# A nanobody at the surface of a BIG2 domain

Target, a BIG2 domain-containing protein from the Bacteroidota/Chlorobiota group: MKIEMLLLTVISLFALSCSTEPEPRAHIAVFPTTMTLKVGTSRPASAIVRDYKGIAPTIVWFSRGGAVALFPVSGTLVTVTGRQVGVDAARATVSSYTVDDGFLTVTVTR

Starting nanobody: DVQLQASGGGSVQAGGSLRLSCVASQNISRFYFMGWYRQVPGSQRERVALIRGGSTTYAGSVEGRFTISRDNAKNSIYLQMNNLKPEDSAVYYCRAATWDDYWGQGTQVTVSS

The predicted pose of the binder on its target:
């Protein structure tokens, strides 16, 4: 009577957590995710909402600090302008708090 | 730091009205993005009304019945809720956003049929 053979078979089958895997969370993909600008220059960035059911809400952009300016403040396309030397960021968000934000890190150089 | 204080909830019969208030601890004129959200237990919060710059938008289920407004002098936003229905019963939260998100603590609205 060998109890050892039963223990080996039980251990290997705990992968049966049938995940009621949550549906993928809606999120904002930002392109690019990093950028370098000289003071007084501009580059475009874009964002799109992915995995959202229905018509996605309008994207709104916020800067973290004062080293960059963003225009326009809403829509899928934004122009990023370097204002001061430093490291800054842009946040892309929507009115639905169930959508994960997107971020762009911006380095502004002389 | 910004604190938001929501008030004005209560119990009303269907067809009634309520006015919610949200007072901010700082000057609200600097917030591009403010609004009202509501949540029924077991569900996600849903957007009810949004003021963005000078524009307003509403959830389809409340359009024509609810009006969001802003009073910069009182550092407040309001939600006038008319012709209330039982399905409007929820905790109502105000939100203000910049780089950071700020939420009020919520105020309960209960509409009985």
């Amino acid at each position: 009577m060998k109890i050892e053979m039963l223990l080996l078979t039980v251990i290997s089958l705990f992968a049966l957590s049938c995940s009621t895997e949550p549906e993928p969370r809606a999120h904002i993909a930002v392109f690019p995710t990093t950028m370098t600008l000289k003071v007084g220059t501009s580059r475009p960035a874009s964002a799109i909402v992915r995995d959202y059911k229905g018509i996605a809400p309008t994207i709104v952009w916020f800067s973290r600090g004062g080293a960059v300016a963003l225009f326009p403040v809403s829509g899928t396309l934004v122009t990023v302008t370097g204002r001061q030397v430093g490291v800054d960021a842009a946040r892309a968000t929507v009115s639905s708090y169930t959508v994960d934000d997107g971020f762009l890190t911006v380095t502004v150089t002389r | 730091d910004v604190q938001l204080q929501a008030s004005g909830g209560g119990s009303v019969q269907a067809g009634g009205s309520l006015r919610l208030s949200c007072v901010a601890s700082q000057n609200i004129s600097r917030f591009y993005f403010m609004g009202w959200y509501r949540q029924v237990p077991g569900s996600q919060r849903e957007r009810v009304a949004l003021i963005r710059g000078g524009s307003t938008t509403y959830a389809g289920s409340v359009e024509g019945r609810f009006t969001i407004s802003r009073d910069n002098a009182k550092n407040s936003i309001y939600l006038q809720m008319n012709n209330l229905k039982p399905e409007d019963s929820a905790v109502y939260y105000c939100r203000a956003a910049t780089w950071d998100d700020y939420w009020g603590q919520g105020t309960q609205v209960t509409v009985s049929s």

The site spans the target's strand residues V60, F62, R91 and F103 and a loop carrying its S95 and Y97. The nanobody's three binding loops, CDR1 to CDR3, meet this surface, and its framework also reaches the target loop. Numbering is sequential along each chain, not by an antibody scheme.

All structures and binding effects here are computed, not measured. Each step edits the baseline, the best binder so far, and residues belong to the binder unless assigned to the target.

## The loops around target V60 and R91

The first step is Y32->I/W99->L. In CDR1, Y32 rests on target V60 and V73. In CDR3, W99 lies against target S63, R64, A89, A90, R91 and F103, and its backbone hydrogen-bonds to that arginine. Carrying these edits, the binder is predicted to be weaker than the baseline. No reliable pose emerges, perhaps because branched side chains cannot cover the same surface as flat rings.

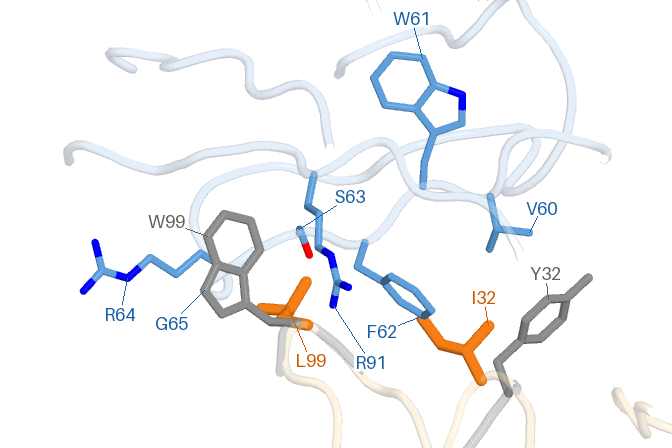
Y32->I/W99->L near target V60, F62, R64 and R91, with old side chains gray, new ones orange and target residues blue. Dashes in these pictures mark polar contacts in a single prediction; some don't hold up in repeat predictions, and the text doesn't count them.

Y32->F/R52->Y changes two residues that contact target V60, the second in CDR2. The variant is expected to bind less strongly, and its placement is uncertain. Either the missing hydroxyl at 32 or the rigid ring at 52 could be responsible.

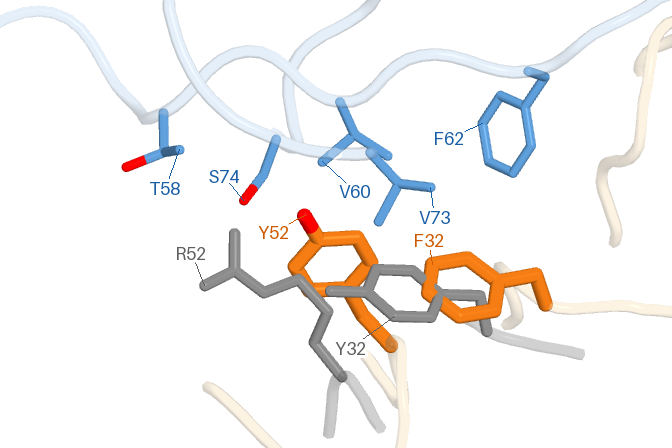
Y32->F/R52->Y beside target T58, V60 and V73.

G54->R/W99->D pairs a CDR2 glycine that has no steady contact with the broadly packed tryptophan. Predicted affinity decreases, and the complex is poorly defined. Aspartate might seem suited to target R64 and R91, but it gives up the ring that can lie along their side chains.

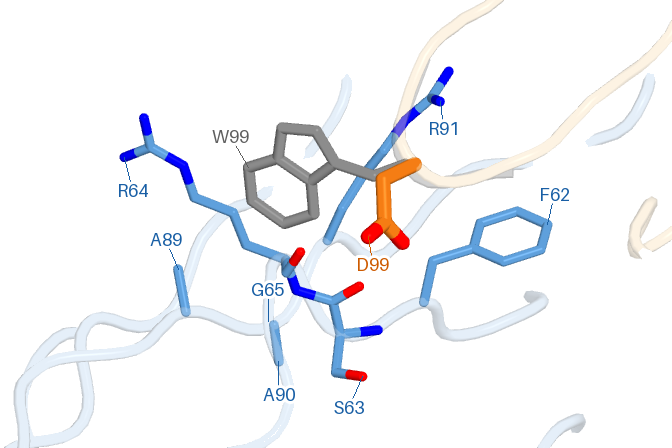
W99->D near target R64, A89, A90 and R91.

R52->Y/R95->I replaces one arginine resting on target V60 and another, in CDR3, close to the like charge of target R91. The pair is predicted to reduce affinity, leaving no dependable pose. Any relief from repulsion may be outweighed by the tyrosine or by losing the long side chain at 95.

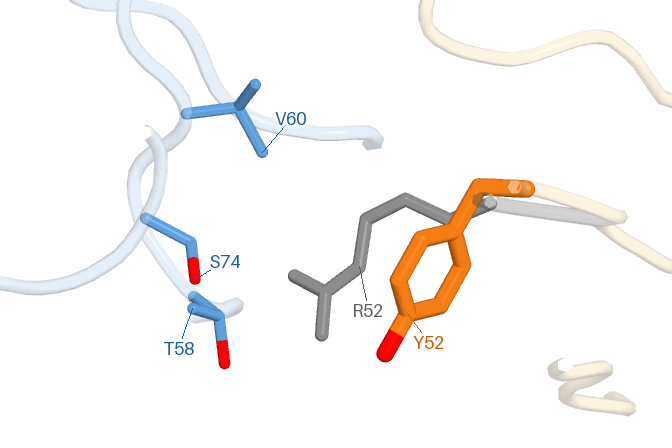
R52->Y near target T58, V60 and S74.

Y32->S/T98->I alters the tyrosine on target V60 and V73 and a CDR3 threonine whose backbone hydrogen-bonds to target R91. In the model, this renders the binder less potent, with no settled orientation. Serine probably leaves the two valines uncovered, although isoleucine may contribute.

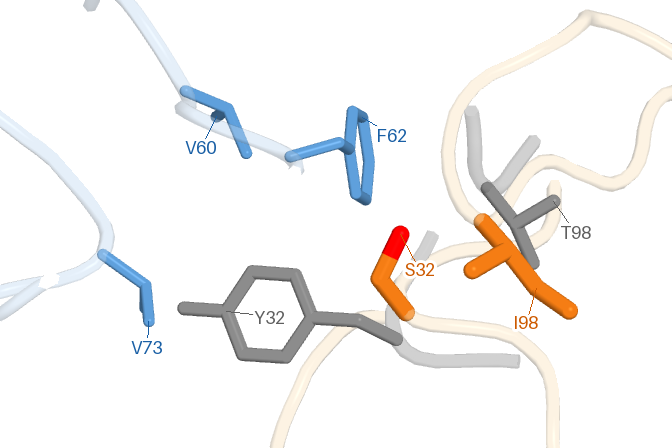
Y32->S/T98->I near target V60, F62 and V73.

R52->K/W99->D again changes the contact with target V60 and the tryptophan beside target R91. The resulting binder is predicted to be weaker and cannot be placed reliably. Since lysine keeps the charge at 52, loss of the indole ring is the likelier cause. The starting design remains the baseline.

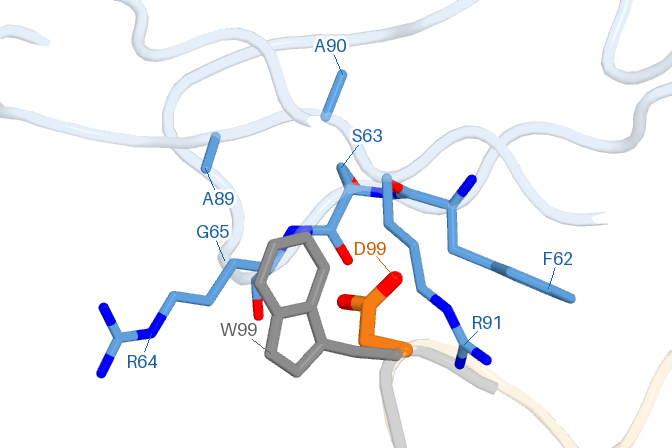
W99->D near target S63, R64 and R91.

## The surface between target F62 and S95

F33->L/A97->V edits a CDR1 ring lying on target S95 and a CDR3 alanine lying on target F62. This variant is predicted to bind far more strongly and becomes the baseline. V97 keeps the contact with target F62, while L33 only grazes target F62 and S95. Framework Y37 gains packing on target Y97 and R52 on target T58, though framework R47 loses its hydrogen bond to target S95. Valine plausibly fills more space against the aromatic ring while leucine lets the surfaces settle together, but their contributions cannot be separated.

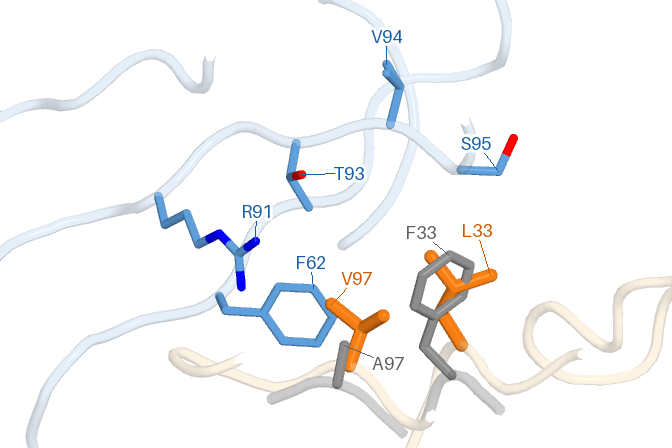
F33->L/A97->V beside target F62, T93 and S95.

V97->P/D101->L changes the valine on target F62 and the CDR3 aspartate that forms a salt bridge with target R91. Computed affinity falls sharply, and no convincing pose remains. Leucine cannot pair with the arginine, and proline may distort the backbone leading into T98 and W99.

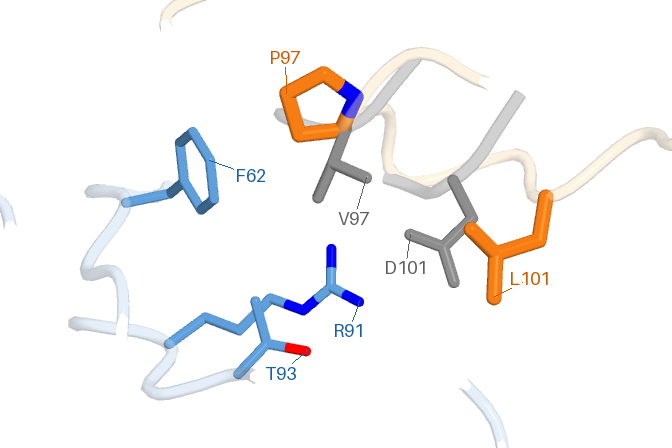
V97->P/D101->L near target F62, R91 and T93.

R95->F/V97->R edits the same valine and the arginine near target R91, which in this baseline also hydrogen-bonds to the backbone of target S95. The pair is predicted to reduce affinity greatly, and the pose is unresolved. Phenylalanine cannot make that bond, and arginine at 97 would bring a bulky charge to a nonpolar contact.

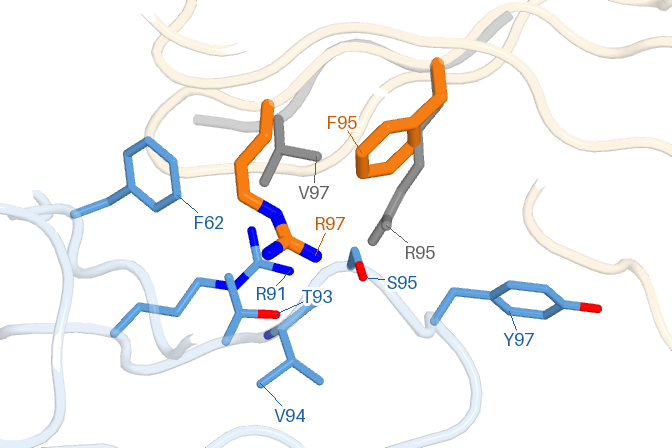
R95->F/V97->R near target F62, R91 and S95.

L33->I/T98->V alters the light contact with target F62 and S95 and the residue whose backbone bonds to target R91. These modest edits are expected to render the binder far less potent, without a defined pose. The contacts do not explain so large an effect, though branching at 33 or the lost hydroxyl at 98 could change loop shape.

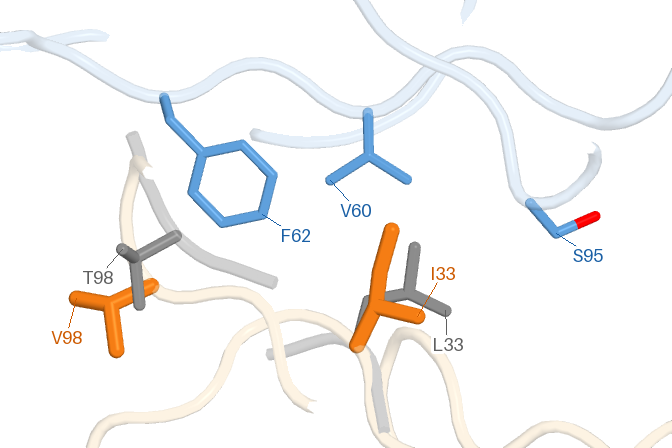
L33->I/T98->V near target V60, F62 and S95.

L33->R/V97->A changes both the leucine and the valine that border target F62. Carrying them, the binder is predicted to be much weaker, with an uncertain position. Restoring alanine presumably thins the packing, but the accompanying arginine prevents this from being a clean test of valine.

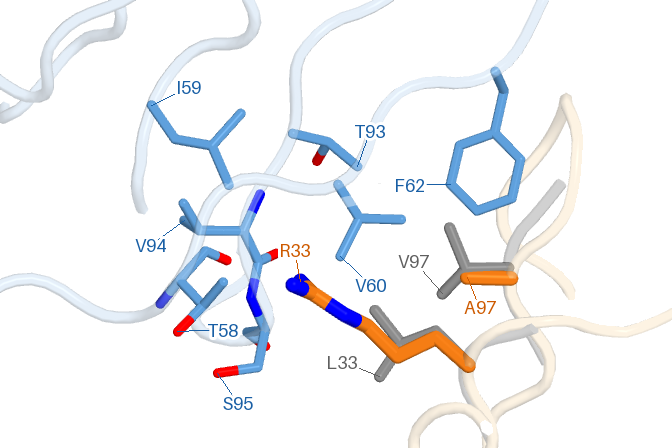
L33->R/V97->A near target V60, F62 and S95.

R95->L/T98->V edits the residues that hydrogen-bond to target S95 and R91, respectively. The variant is expected to bind far less strongly, and no trustworthy complex forms. Valine retains the backbone groups at 98, so the cost may lie in losing polar side chains at either position. The baseline is still F33->L/A97->V.

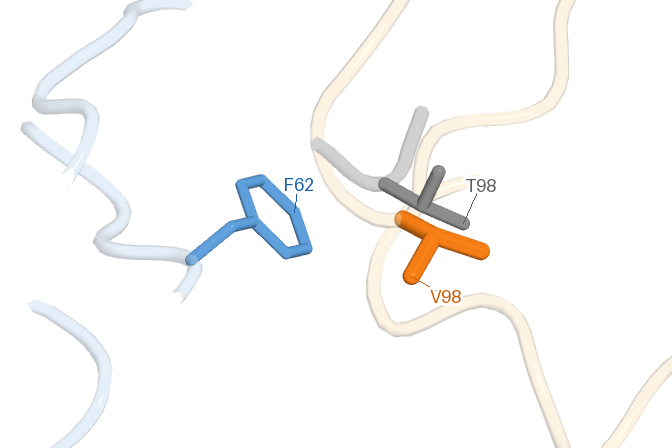
T98->V near target F62.

## CDR2 and the CDR3 tip

L50->V/R52->V changes two CDR2 residues, the leucine on target S95 and the arginine on target T58 and V60. Predicted affinity increases, and both edits are carried forward. V50 still meets target S95, whereas V52 only brushes target V60. Y32 gains contact with target F62, L33 now packs against target S95, and R47 regains its hydrogen bond there, while framework R45 loses a backbone hydrogen bond to target Y97. Shorter side chains in CDR2 may let their neighbors sit closer.

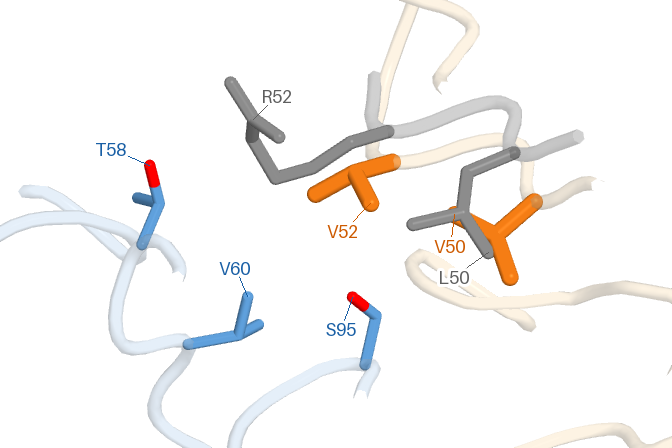
L50->V/R52->V beside target T58, V60 and S95.

V50->H/W99->V replaces the valine on target S95 and the tryptophan spanning the patch around target R91. The pair is predicted to reduce affinity markedly, with no credible pose. Valine likely covers too little of that patch, and histidine may fit poorly at 50.

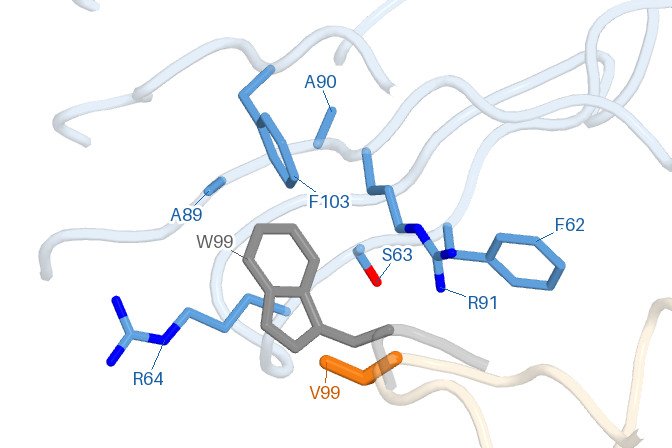
W99->V near target R64, A89, R91 and F103.

V50->Q/V97->Y edits the valines against target S95 and F62. By the calculation, this renders the binder much less potent and leaves its orientation in doubt. Tyrosine could in principle stack on phenylalanine, but both replacements may be too large for these spaces.

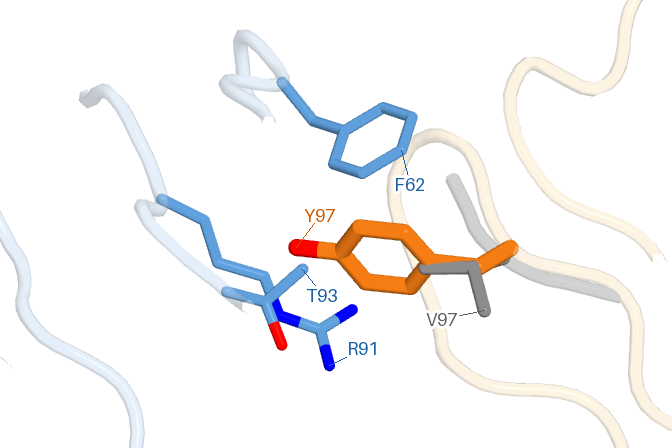
V97->Y near target F62, R91 and T93.

V52->T/D100->W changes two marginal contacts, the CDR2 valine with target V60 and a CDR3 aspartate with target R91. Carrying these edits, the binder is predicted to be stronger, and it becomes the baseline. T52 still just reaches target V60, and W100 lightly touches target R64 and R91. An indole can interact favorably with arginines, but such faint contacts do not clearly explain the gain.

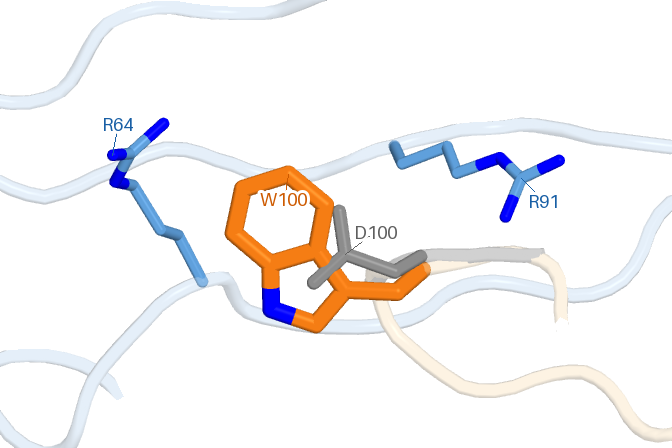
D100->W beside target R64 and R91.

## The assembled interface

The best design overall carries F33->L/L50->V/R52->T/A97->V/D100->W. It is predicted to bind far more strongly than the starting nanobody, with a well-defined interface.

Final nanobody: DVQLQASGGGSVQAGGSLRLSCVASQNISRFYLMGWYRQVPGSQRERVAVITGGSTTYAGSVEGRFTISRDNAKNSIYLQMNNLKPEDSAVYYCRAVTWWDYWGQGTQVTVSS

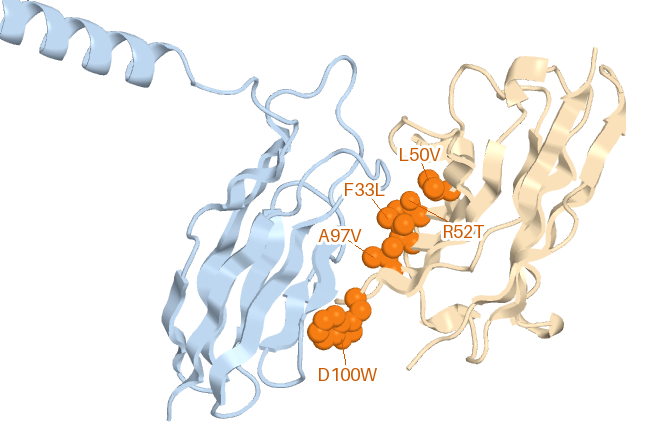
The whole final complex, with the target pale blue, the binder pale orange and side chains that differ from the start as orange spheres.

Because edits came in pairs, preferences at single positions are inferences. Around target R91, the predictions favor the broad ring of W99, backbone hydrogen bonds from T98 and W99, and the salt bridge from D101. Around target F62, they favor a compact nonpolar residue, V97, with Y32 extending over target V60, F62, V73 and S74.

At target S95, the favored arrangement is aliphatic packing from L33 and V50 with hydrogen bonds from framework Y37 and R47. The framework also covers target Y97 through Y37, R45 and W103. At the margins, a small side chain suits position 52 and tryptophan is accepted at 100.

The predictions argue against shrinking W99 or replacing Y32, placing proline or bulky residues at 97, enlarging 50, adding charge at 33, or making 98 or 101 nonpolar. They also favor keeping R95 despite its nearness to target R91, since every variant with a nonpolar residue there fares worse.